User: The target is a Toprim domain-containing protein from Archaea.

Target sequence: MIDAYIEKNLKVPVIVEGAKDSEALRELGFKGKIIVFNSGLSVVAFCEELSYRESRLIILVDFDRTGSILRKRLSSLLSASIQEVDTDLWEYIRGHFPIRTVEELPSIIGLVGKEVQGNHGTRKAPRNKVK

Starting binder: NNIITKLVMAFELPADVDIDLSLPGADIKTEEIDGLRIILVATTSEAVARELVRRYKEGAREAGVPHEIMFRRRRQ

Predicted complex (target, then binder):
């Protein structure tokens, strides 16, 4: 799952809530554009700015209640003008791991990497870039 | 005329603020998220878009919240 999104991020920006989350994604190997939501804009103003600059987005905000609400607001507002708003990675992580922030993800990915090697046959990724 | 401008708007109001969305000529979708109503509008009519913006601004003013609209013009 994560490897597919590292590749997707080469072309599709990821939205995170803070600079520490951005640093965590870089640590994991994300090399594309990362957009920090905590830019001093309201949610609506942030979405408007994105709608002029982007056509596809991955949402990876915090996984707590406030982050779940923010994800829904971003996804709903952006759906008016953005071609693709991808929340699948957010939903996967939220459903499988007891973390609150993307900042925690590097330690969990180490564990997921170990578990995925043991469970590889159950997840091949539909965007299976390995041909 | 082979160029049609599509107007796309999104805005939020507290869910308890009244707004009349019964204006024909627009595709309008609403969603409630944690006490906020998100209103998504698509129309090819400048007049319909202006009237919906007017109604939104009235509702936002009554609620004491900022007037913030996500707005795009799209040629098709």
């Amino acid at each position: 799952m994560i490897d597919a999104y590292i590749e997707k991020n080469l072309k599709v920006p990821v939205i995170v809530e803070g600079a520490k989350d951005s640093e965590a994604l870089r640590e994991l190997g994300f090399k594309g554009k990362i957009i920090v939501f905590n830019s001093g804009l309201s949610v609506v103003a942030f979405c408007e700015e994105l709608s002029y600059r982007e056509s596809r987005l991955i949402i990876l905000v915090d996984f707590d209640r406030t982050g779940s609400i923010l994800r829904k607001r971003l996804s709903s507002l952006l759906s008016a003008s953005i071609q693709e708003v991808d929340t699948d990675l957010w939903e996967y992580i939220r459903g499988h791991f007891p973390i609150r922030t993307v900042e925690e993800l590097p330690s969990i990915i180490g564990l997921v990497g170990k578990e995925v090697q043991g469970n590889h046959g159950t997840r091949k990724a539909p965007r299976n870039k390995v041909k | 005329n082979n160029i049609i401008t599509k107007l796309v708007m999104a805005f939020e109001l507290p869910a308890d603020v009244d707004i009349d969305l019964s204006l024909p000529g627009a595709d309008i979708k609403t969603e409630e998220i944690d006490g906020l109503r998100i209103i998504l509008v698509a129309t090819t009519s400048e007049a319909v878009a202006r009237e919906l913006v007017r109604r939104y601004k009235e509702g936002a003013r009554e609620a004491g919240v900022p007037h913030e609209i996500m707005f795009r013009r799209r040629r098709q």

Expert: All structures and effects on binding here are computed predictions, not measurements.

User: What do the binder substitutions E12K and M70K do in the first step?

Expert: They are expected to hurt badly, leaving no reliable pose. The binder's E12, on strand 1, forms a salt bridge with target R73, while its M70, on strand 4, rests against target C47, E48, L77 and L78. The lysines plausibly set like charges together and push a charge into a largely nonpolar patch.

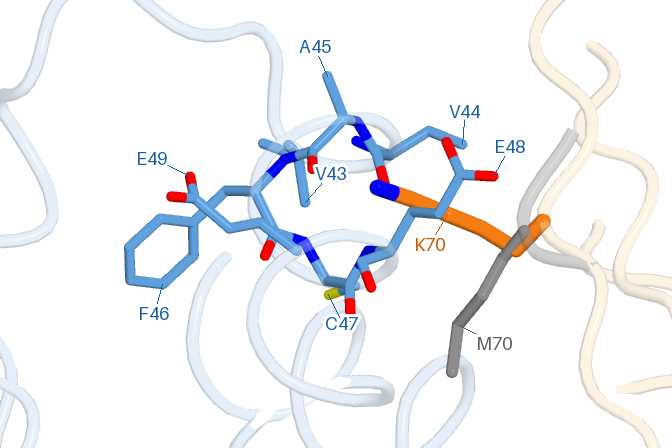
M70K overlaid on the earlier pose near target V44, C47 and E48, with the old side chain gray, the new one orange and target residues blue. The close-ups each come from a single predicted structure, whose polar contacts are dashed; a bond that most other predictions lack is treated as absent in the text.

User: What about I38W with L40F?

Expert: This pair is also expected to hurt greatly, and its placement is uncertain. On binder strand 3, I38 sits against target R73, S76 and L77, while L40 only grazes the same helix. Two rigid aromatic side chains may not fit there.

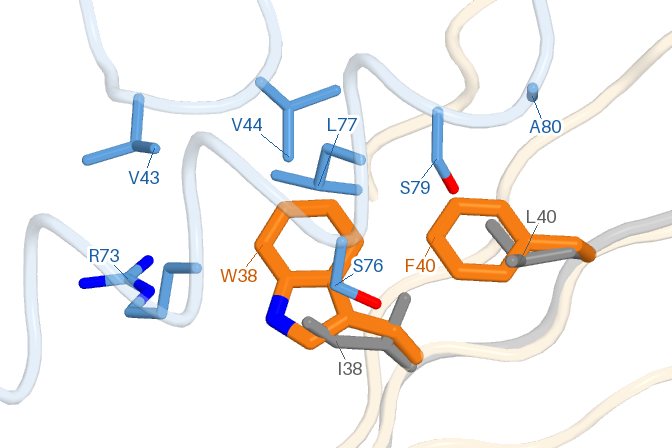
I38W and L40F overlaid on the earlier pose beside target R73, S76, L77 and A80.

User: And L40F with E68R and F71W?

Expert: A large loss of binding is expected, with no dependable pose. The binder's loop residue E68 hydrogen-bonds to target S42 and touches V44, an arrangement a long, positive arginine may not reproduce. The added bulk at binder positions 40 and 71 could also contribute.

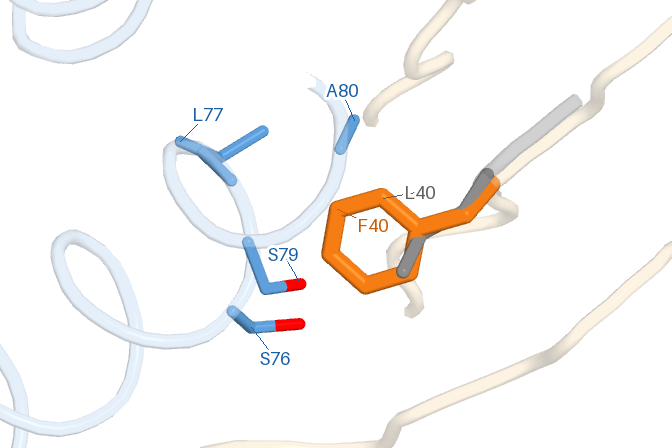
L40F overlaid on the earlier pose near target S76, L77, S79 and A80.

User: How do D34I, F71L and R72M fare?

Expert: They are expected to hurt severely, and the complex is no longer well defined. The binder's loop residue D34 pairs with target R65, and its R72 on strand 4 hydrogen-bonds to the backbone of target S51. Nonpolar side chains can replace neither interaction, which may explain the loss.

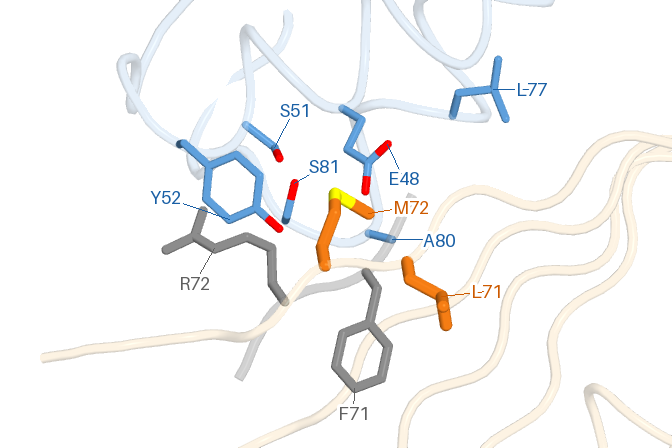
F71L and R72M near target S51, Y52 and S81.

User: What happens with M9L, M70L and F71I?

Expert: These are expected to hurt, though less drastically. Binder I71 keeps the backbone hydrogen bond to target Y52. Binder L70 still meets target C47 and E48 but no longer reaches L77 or L78, and position 9 loses a faint contact with target A80. None of these changes is clearly the cause.

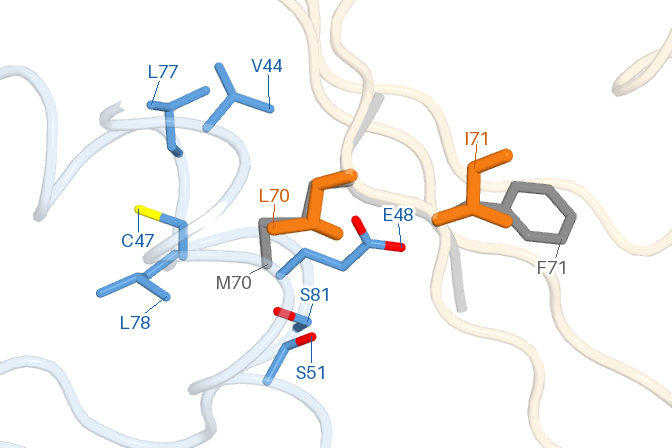
M70L and F71I near target C47, E48, L77 and L78.

User: How about E12M, E68N and R72L?

Expert: The step is expected to hurt substantially, and the binder finds no convincing position. It removes the charged groups through which binder E12, E68 and R72 can engage target R73, S42 and S51. Extra nonpolar surface apparently does not compensate.

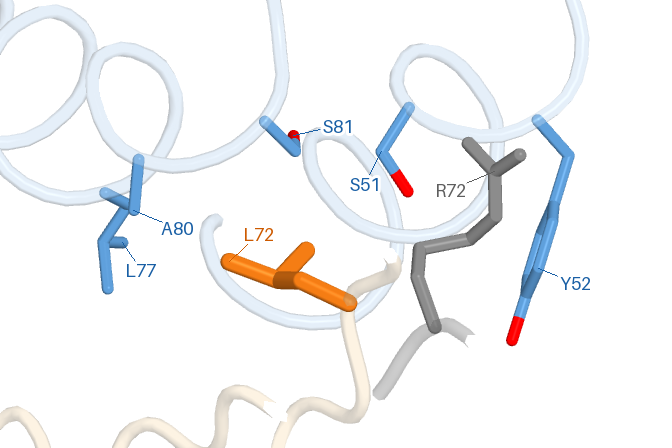
R72L beside target S51, Y52 and S81.

User: What do I33V and L40M do?

Expert: They are expected to help, so this becomes the parent sequence. On binder strand 2, the smaller V33 touches target I69 and K72, where isoleucine touched K72 and R73. Binder M40 settles against target S76, which leucine only brushed. Meanwhile, binder E31 trades its hydrogen bond to S76 for a salt bridge with target K72, and binder V8 gains contact with target S81. A smaller side chain and a more flexible one may let the sheet seat better, though their effects cannot be separated.

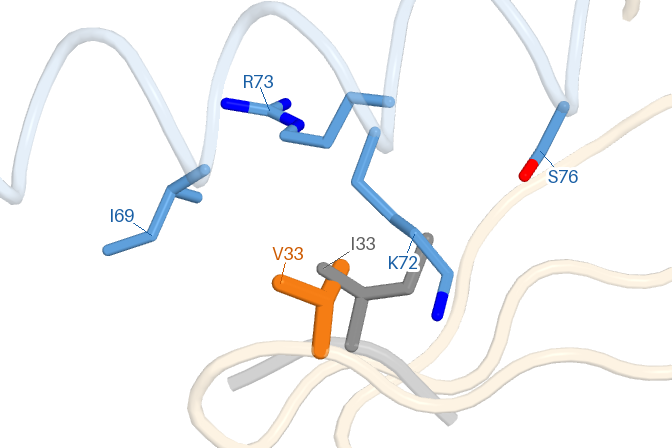
I33V beside target I69, K72, R73 and S76.

User: From that parent sequence, what about L7M, M70V and R72K?

Expert: These are expected to help too, and all are carried forward. The binder's K72 keeps the hydrogen bond to the backbone of target S51 and adds one to S81, while its R74 shifts its hydrogen bond from target S81 to A80. Binder V70 touches target C47 and E48 without reaching L77 or L78, so that reach is evidently dispensable. Valine suits a strand, and lysine may fit this helix end better. Binder position 7 stays out of steady contact.

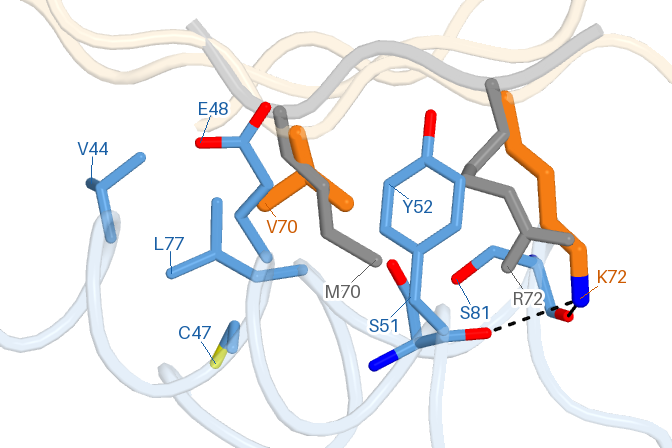
M70V and R72K near target C47, E48, S51 and S81.

User: And M9L, L21V and T30S?

Expert: They are expected to hurt, so the parent sequence stays. None of these binder positions touches the target consistently, before or after. Binder E31 regains its hydrogen bond to target S76 and binder V33 meets target R73, but the contacts do not explain the decline.

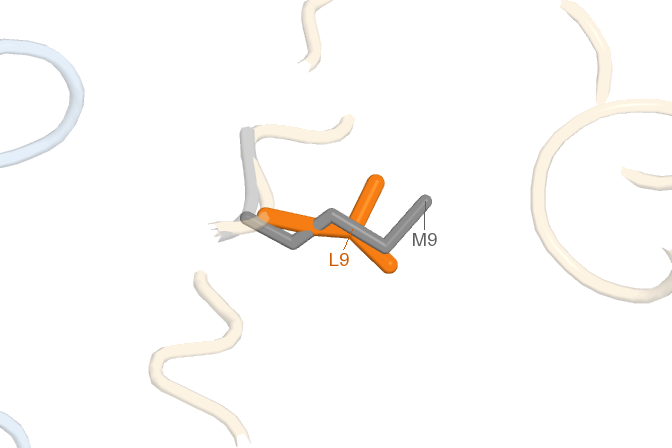
M9L, with no target residue close enough to be drawn.

User: What is the effect of E12D, E31L and I38N?

Expert: They are expected to hurt considerably, with no trustworthy pose. Binder D12 keeps the negative charge but may be too short to reach target R73. Binder N38 puts a polar amide against target L77, and binder L31 removes an acid from beside target K72 and S76. Any of these could matter.

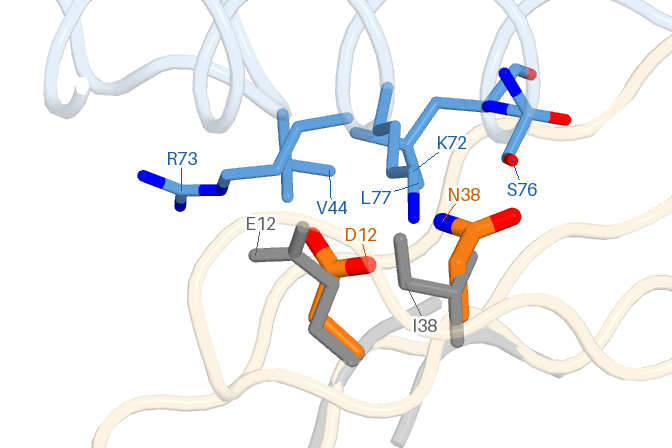
E12D and I38N overlaid on the earlier pose near target V44, R73, S76 and L77.

User: What about I38F, I69M and K72R?

Expert: The combination is expected to hurt sharply, leaving the binding mode unresolved. Arginine at binder position 72 was compatible with the starting pose, and the binder's loop residue I69 only skims target V44 and E48. That makes crowding by binder F38 against target R73, S76 and L77 a plausible suspect.

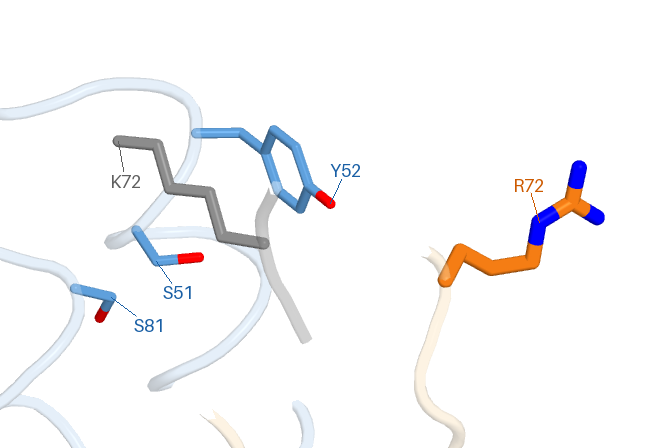
K72R overlaid on the earlier pose near target S51, Y52 and S81.

User: How do A10V, E12F and I38L compare with the parent sequence?

Expert: They are expected to hurt heavily, and no clear pose emerges. Binder A10, E12 and I38 all touch target L77, so these substitutions reshape its surroundings at once. The added bulk may be hard to accommodate, and phenylalanine cannot form the salt bridge with target R73.

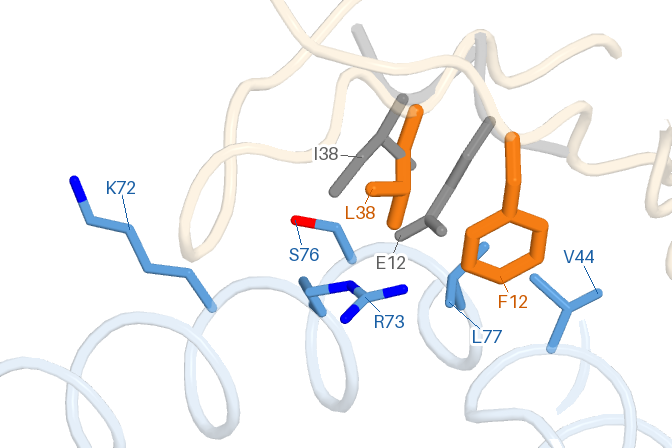
E12F and I38L overlaid on the earlier pose near target V44, R73 and L77.

User: And V8A, V41A and R74V?

Expert: This step is expected to help, and it gives the new parent sequence. On binder strand 1, A8 still touches target A80 and S81, while A41 on strand 3 now brushes A80. Binder V74 gives up arginine's hydrogen bond to the A80 backbone, and binder K72 gains packing against target S51. Smaller side chains may allow a closer approach to this helix end, but no single substitution can take the credit.

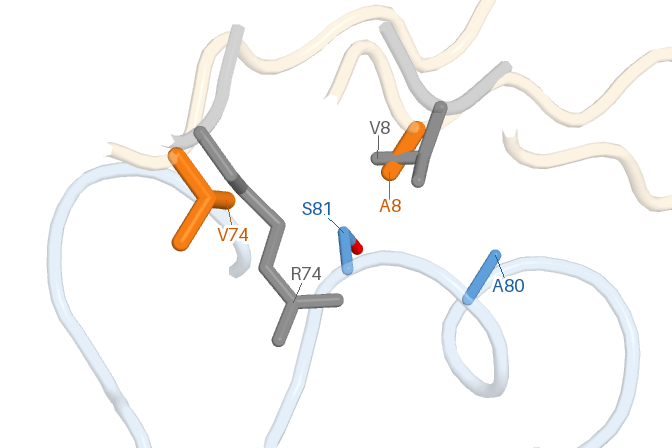
V8A and R74V near target A80 and S81.

User: What do E12R and V33A do?

Expert: They are expected to hurt markedly, and the binder adopts a different pose. Its R12 leaves target V44, R73 and L77 for a salt bridge with target E104, close to the like-charged R100. Its A33 leaves target I69 and K72 and just grazes E103. Repulsion from target R73 could disfavor the original site, and the new salt bridge does not appear to make up for it.

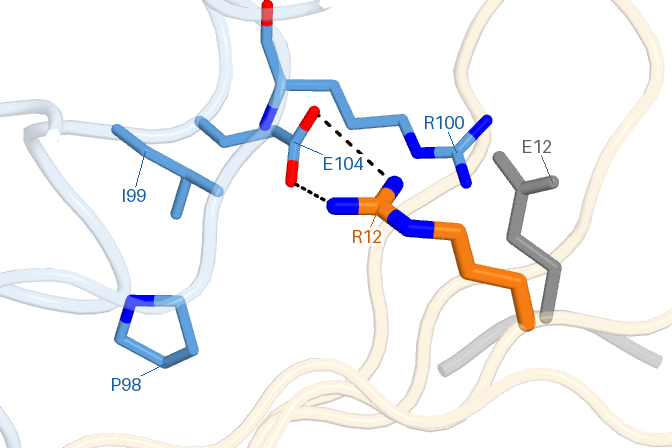
E12R near target R100 and E104, with the old binder overlaid on the new pose.

User: How about V33D, E68Y and I69M?

Expert: A steep drop in binding is expected, without a settled pose. Binder D33 brings a charge to where valine rests against target I69, and binder Y68 puts a large ring where glutamate hydrogen-bonds to target S42. Both look like poor matches, while the role of binder M69 is unclear.

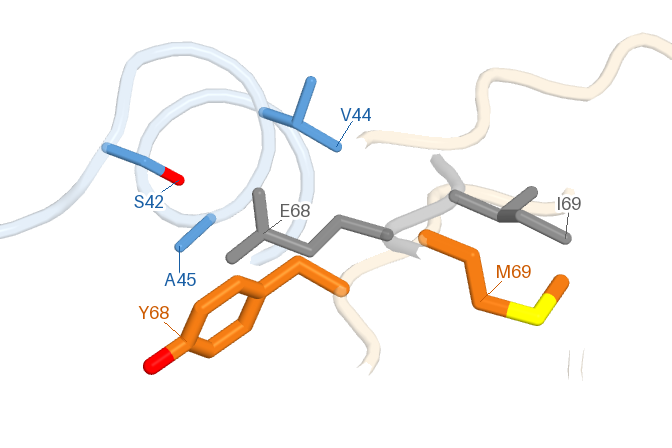
E68Y and I69M near target S42, V44 and A45.

User: What happens with A8Y, E68V and F71I?

Expert: These are expected to hurt a great deal, and the binder cannot be placed with confidence. Its Y8 may be too large beside target A80 and S81, and its V68 has no side-chain group to hydrogen-bond with target S42. Binder I71 kept its backbone hydrogen bond in an earlier step, so it is a less obvious cause.

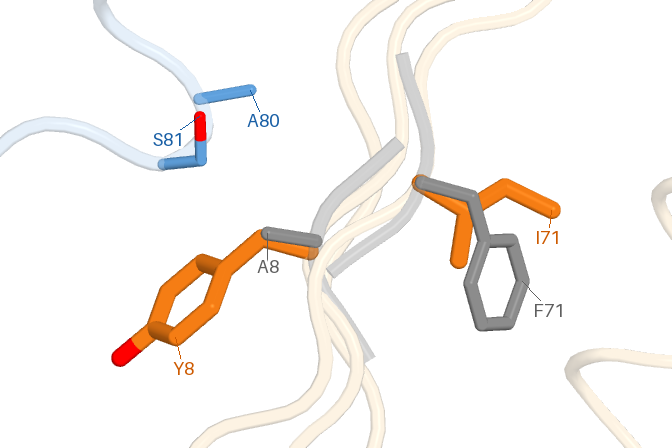
A8Y and F71I, with target A80 and S81.

User: And E31R, E32R and L36R?

Expert: They are expected to hurt strongly, with no credible pose. Binder E31 now forms a salt bridge with target K72, binder E32 lies at the fringe of that lysine, and binder L36 leans on target R73. Arginines facing this positive stretch probably turn attraction into repulsion.

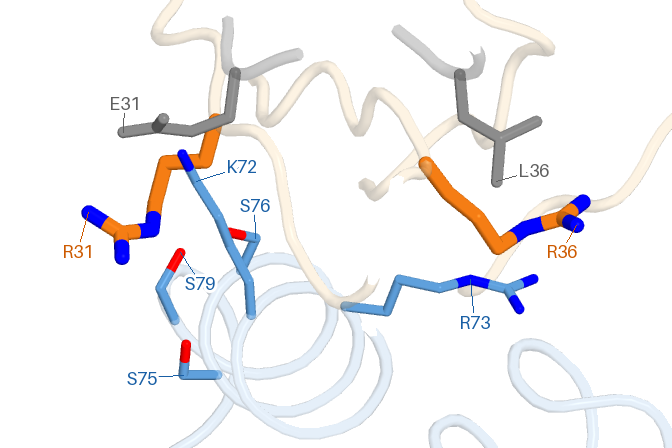
E31R and L36R overlaid on the earlier pose near target K72, R73 and S76.

User: What about E32A with D34Y?

Expert: The pair is expected to hurt badly, again leaving the pose uncertain. In the parent sequence, binder E32 hardly meets target K72, and binder D34 touches target I69 without its original salt bridge to R65. These modest contacts do not explain so large an effect, although losing acids near a positive surface may contribute.

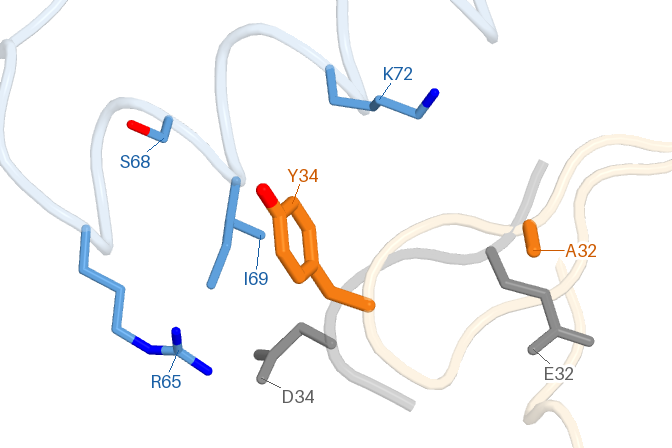
E32A and D34Y near target R65, I69 and K72.

User: Which design is best overall, and what does this target want from a binder?

Expert: The best carries L7M, V8A, I33V, L40M, V41A, M70V, R72K and R74V. It has a confidently modelled interface and is expected to bind much better than the starting design.

Final binder: NNIITKMAMAFELPADVDIDLSLPGADIKTEEVDGLRIIMAATTSEAVARELVRRYKEGAREAGVPHEIVFKRVRQ

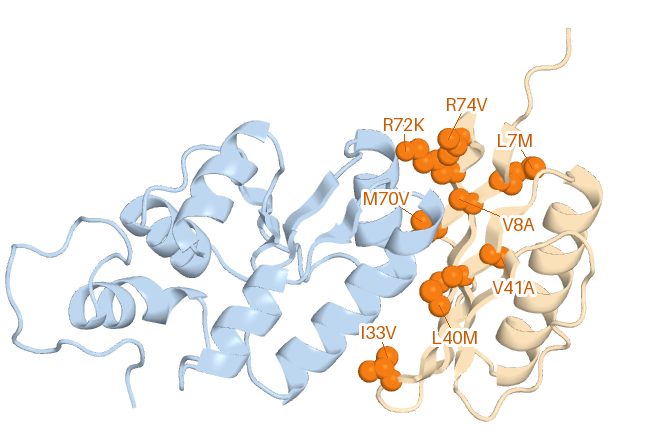
The whole final complex, with the target pale blue, the binder pale orange and side chains that differ from the start as orange spheres.

The predictions favor a sheet of mostly compact side chains lying against the target's helices. Because the substitutions come in groups, each position's preference is an inference.

At the center, they favor binder A10, E12 and I38 around target L77, with E12 also pairing with target R73. Every step that changes E12 or I38 is expected to hurt greatly, even those using the similar aspartate or leucine.

Along the target's I69, K72 and R73, they favor acids at binder positions 31, 32 and 34 and aliphatic side chains at 33 and 36, with a flexible M40 against target S76. Near target A80 and S81, small residues such as binder A8 and A41 do well. On the other flank, they favor binder E68 for the hydrogen bond to target S42, a compact V70 against target C47 and E48, F71 with its backbone bond to target Y52, and K72 for the bond to the target's S51 backbone.

The changes to avoid are positive charges facing target K72 and R73, aromatic bulk at binder positions 8, 12, 38, 40 and 68, charges at the packing positions 33 and 70, and nonpolar replacements for binder E12, E68 or K72.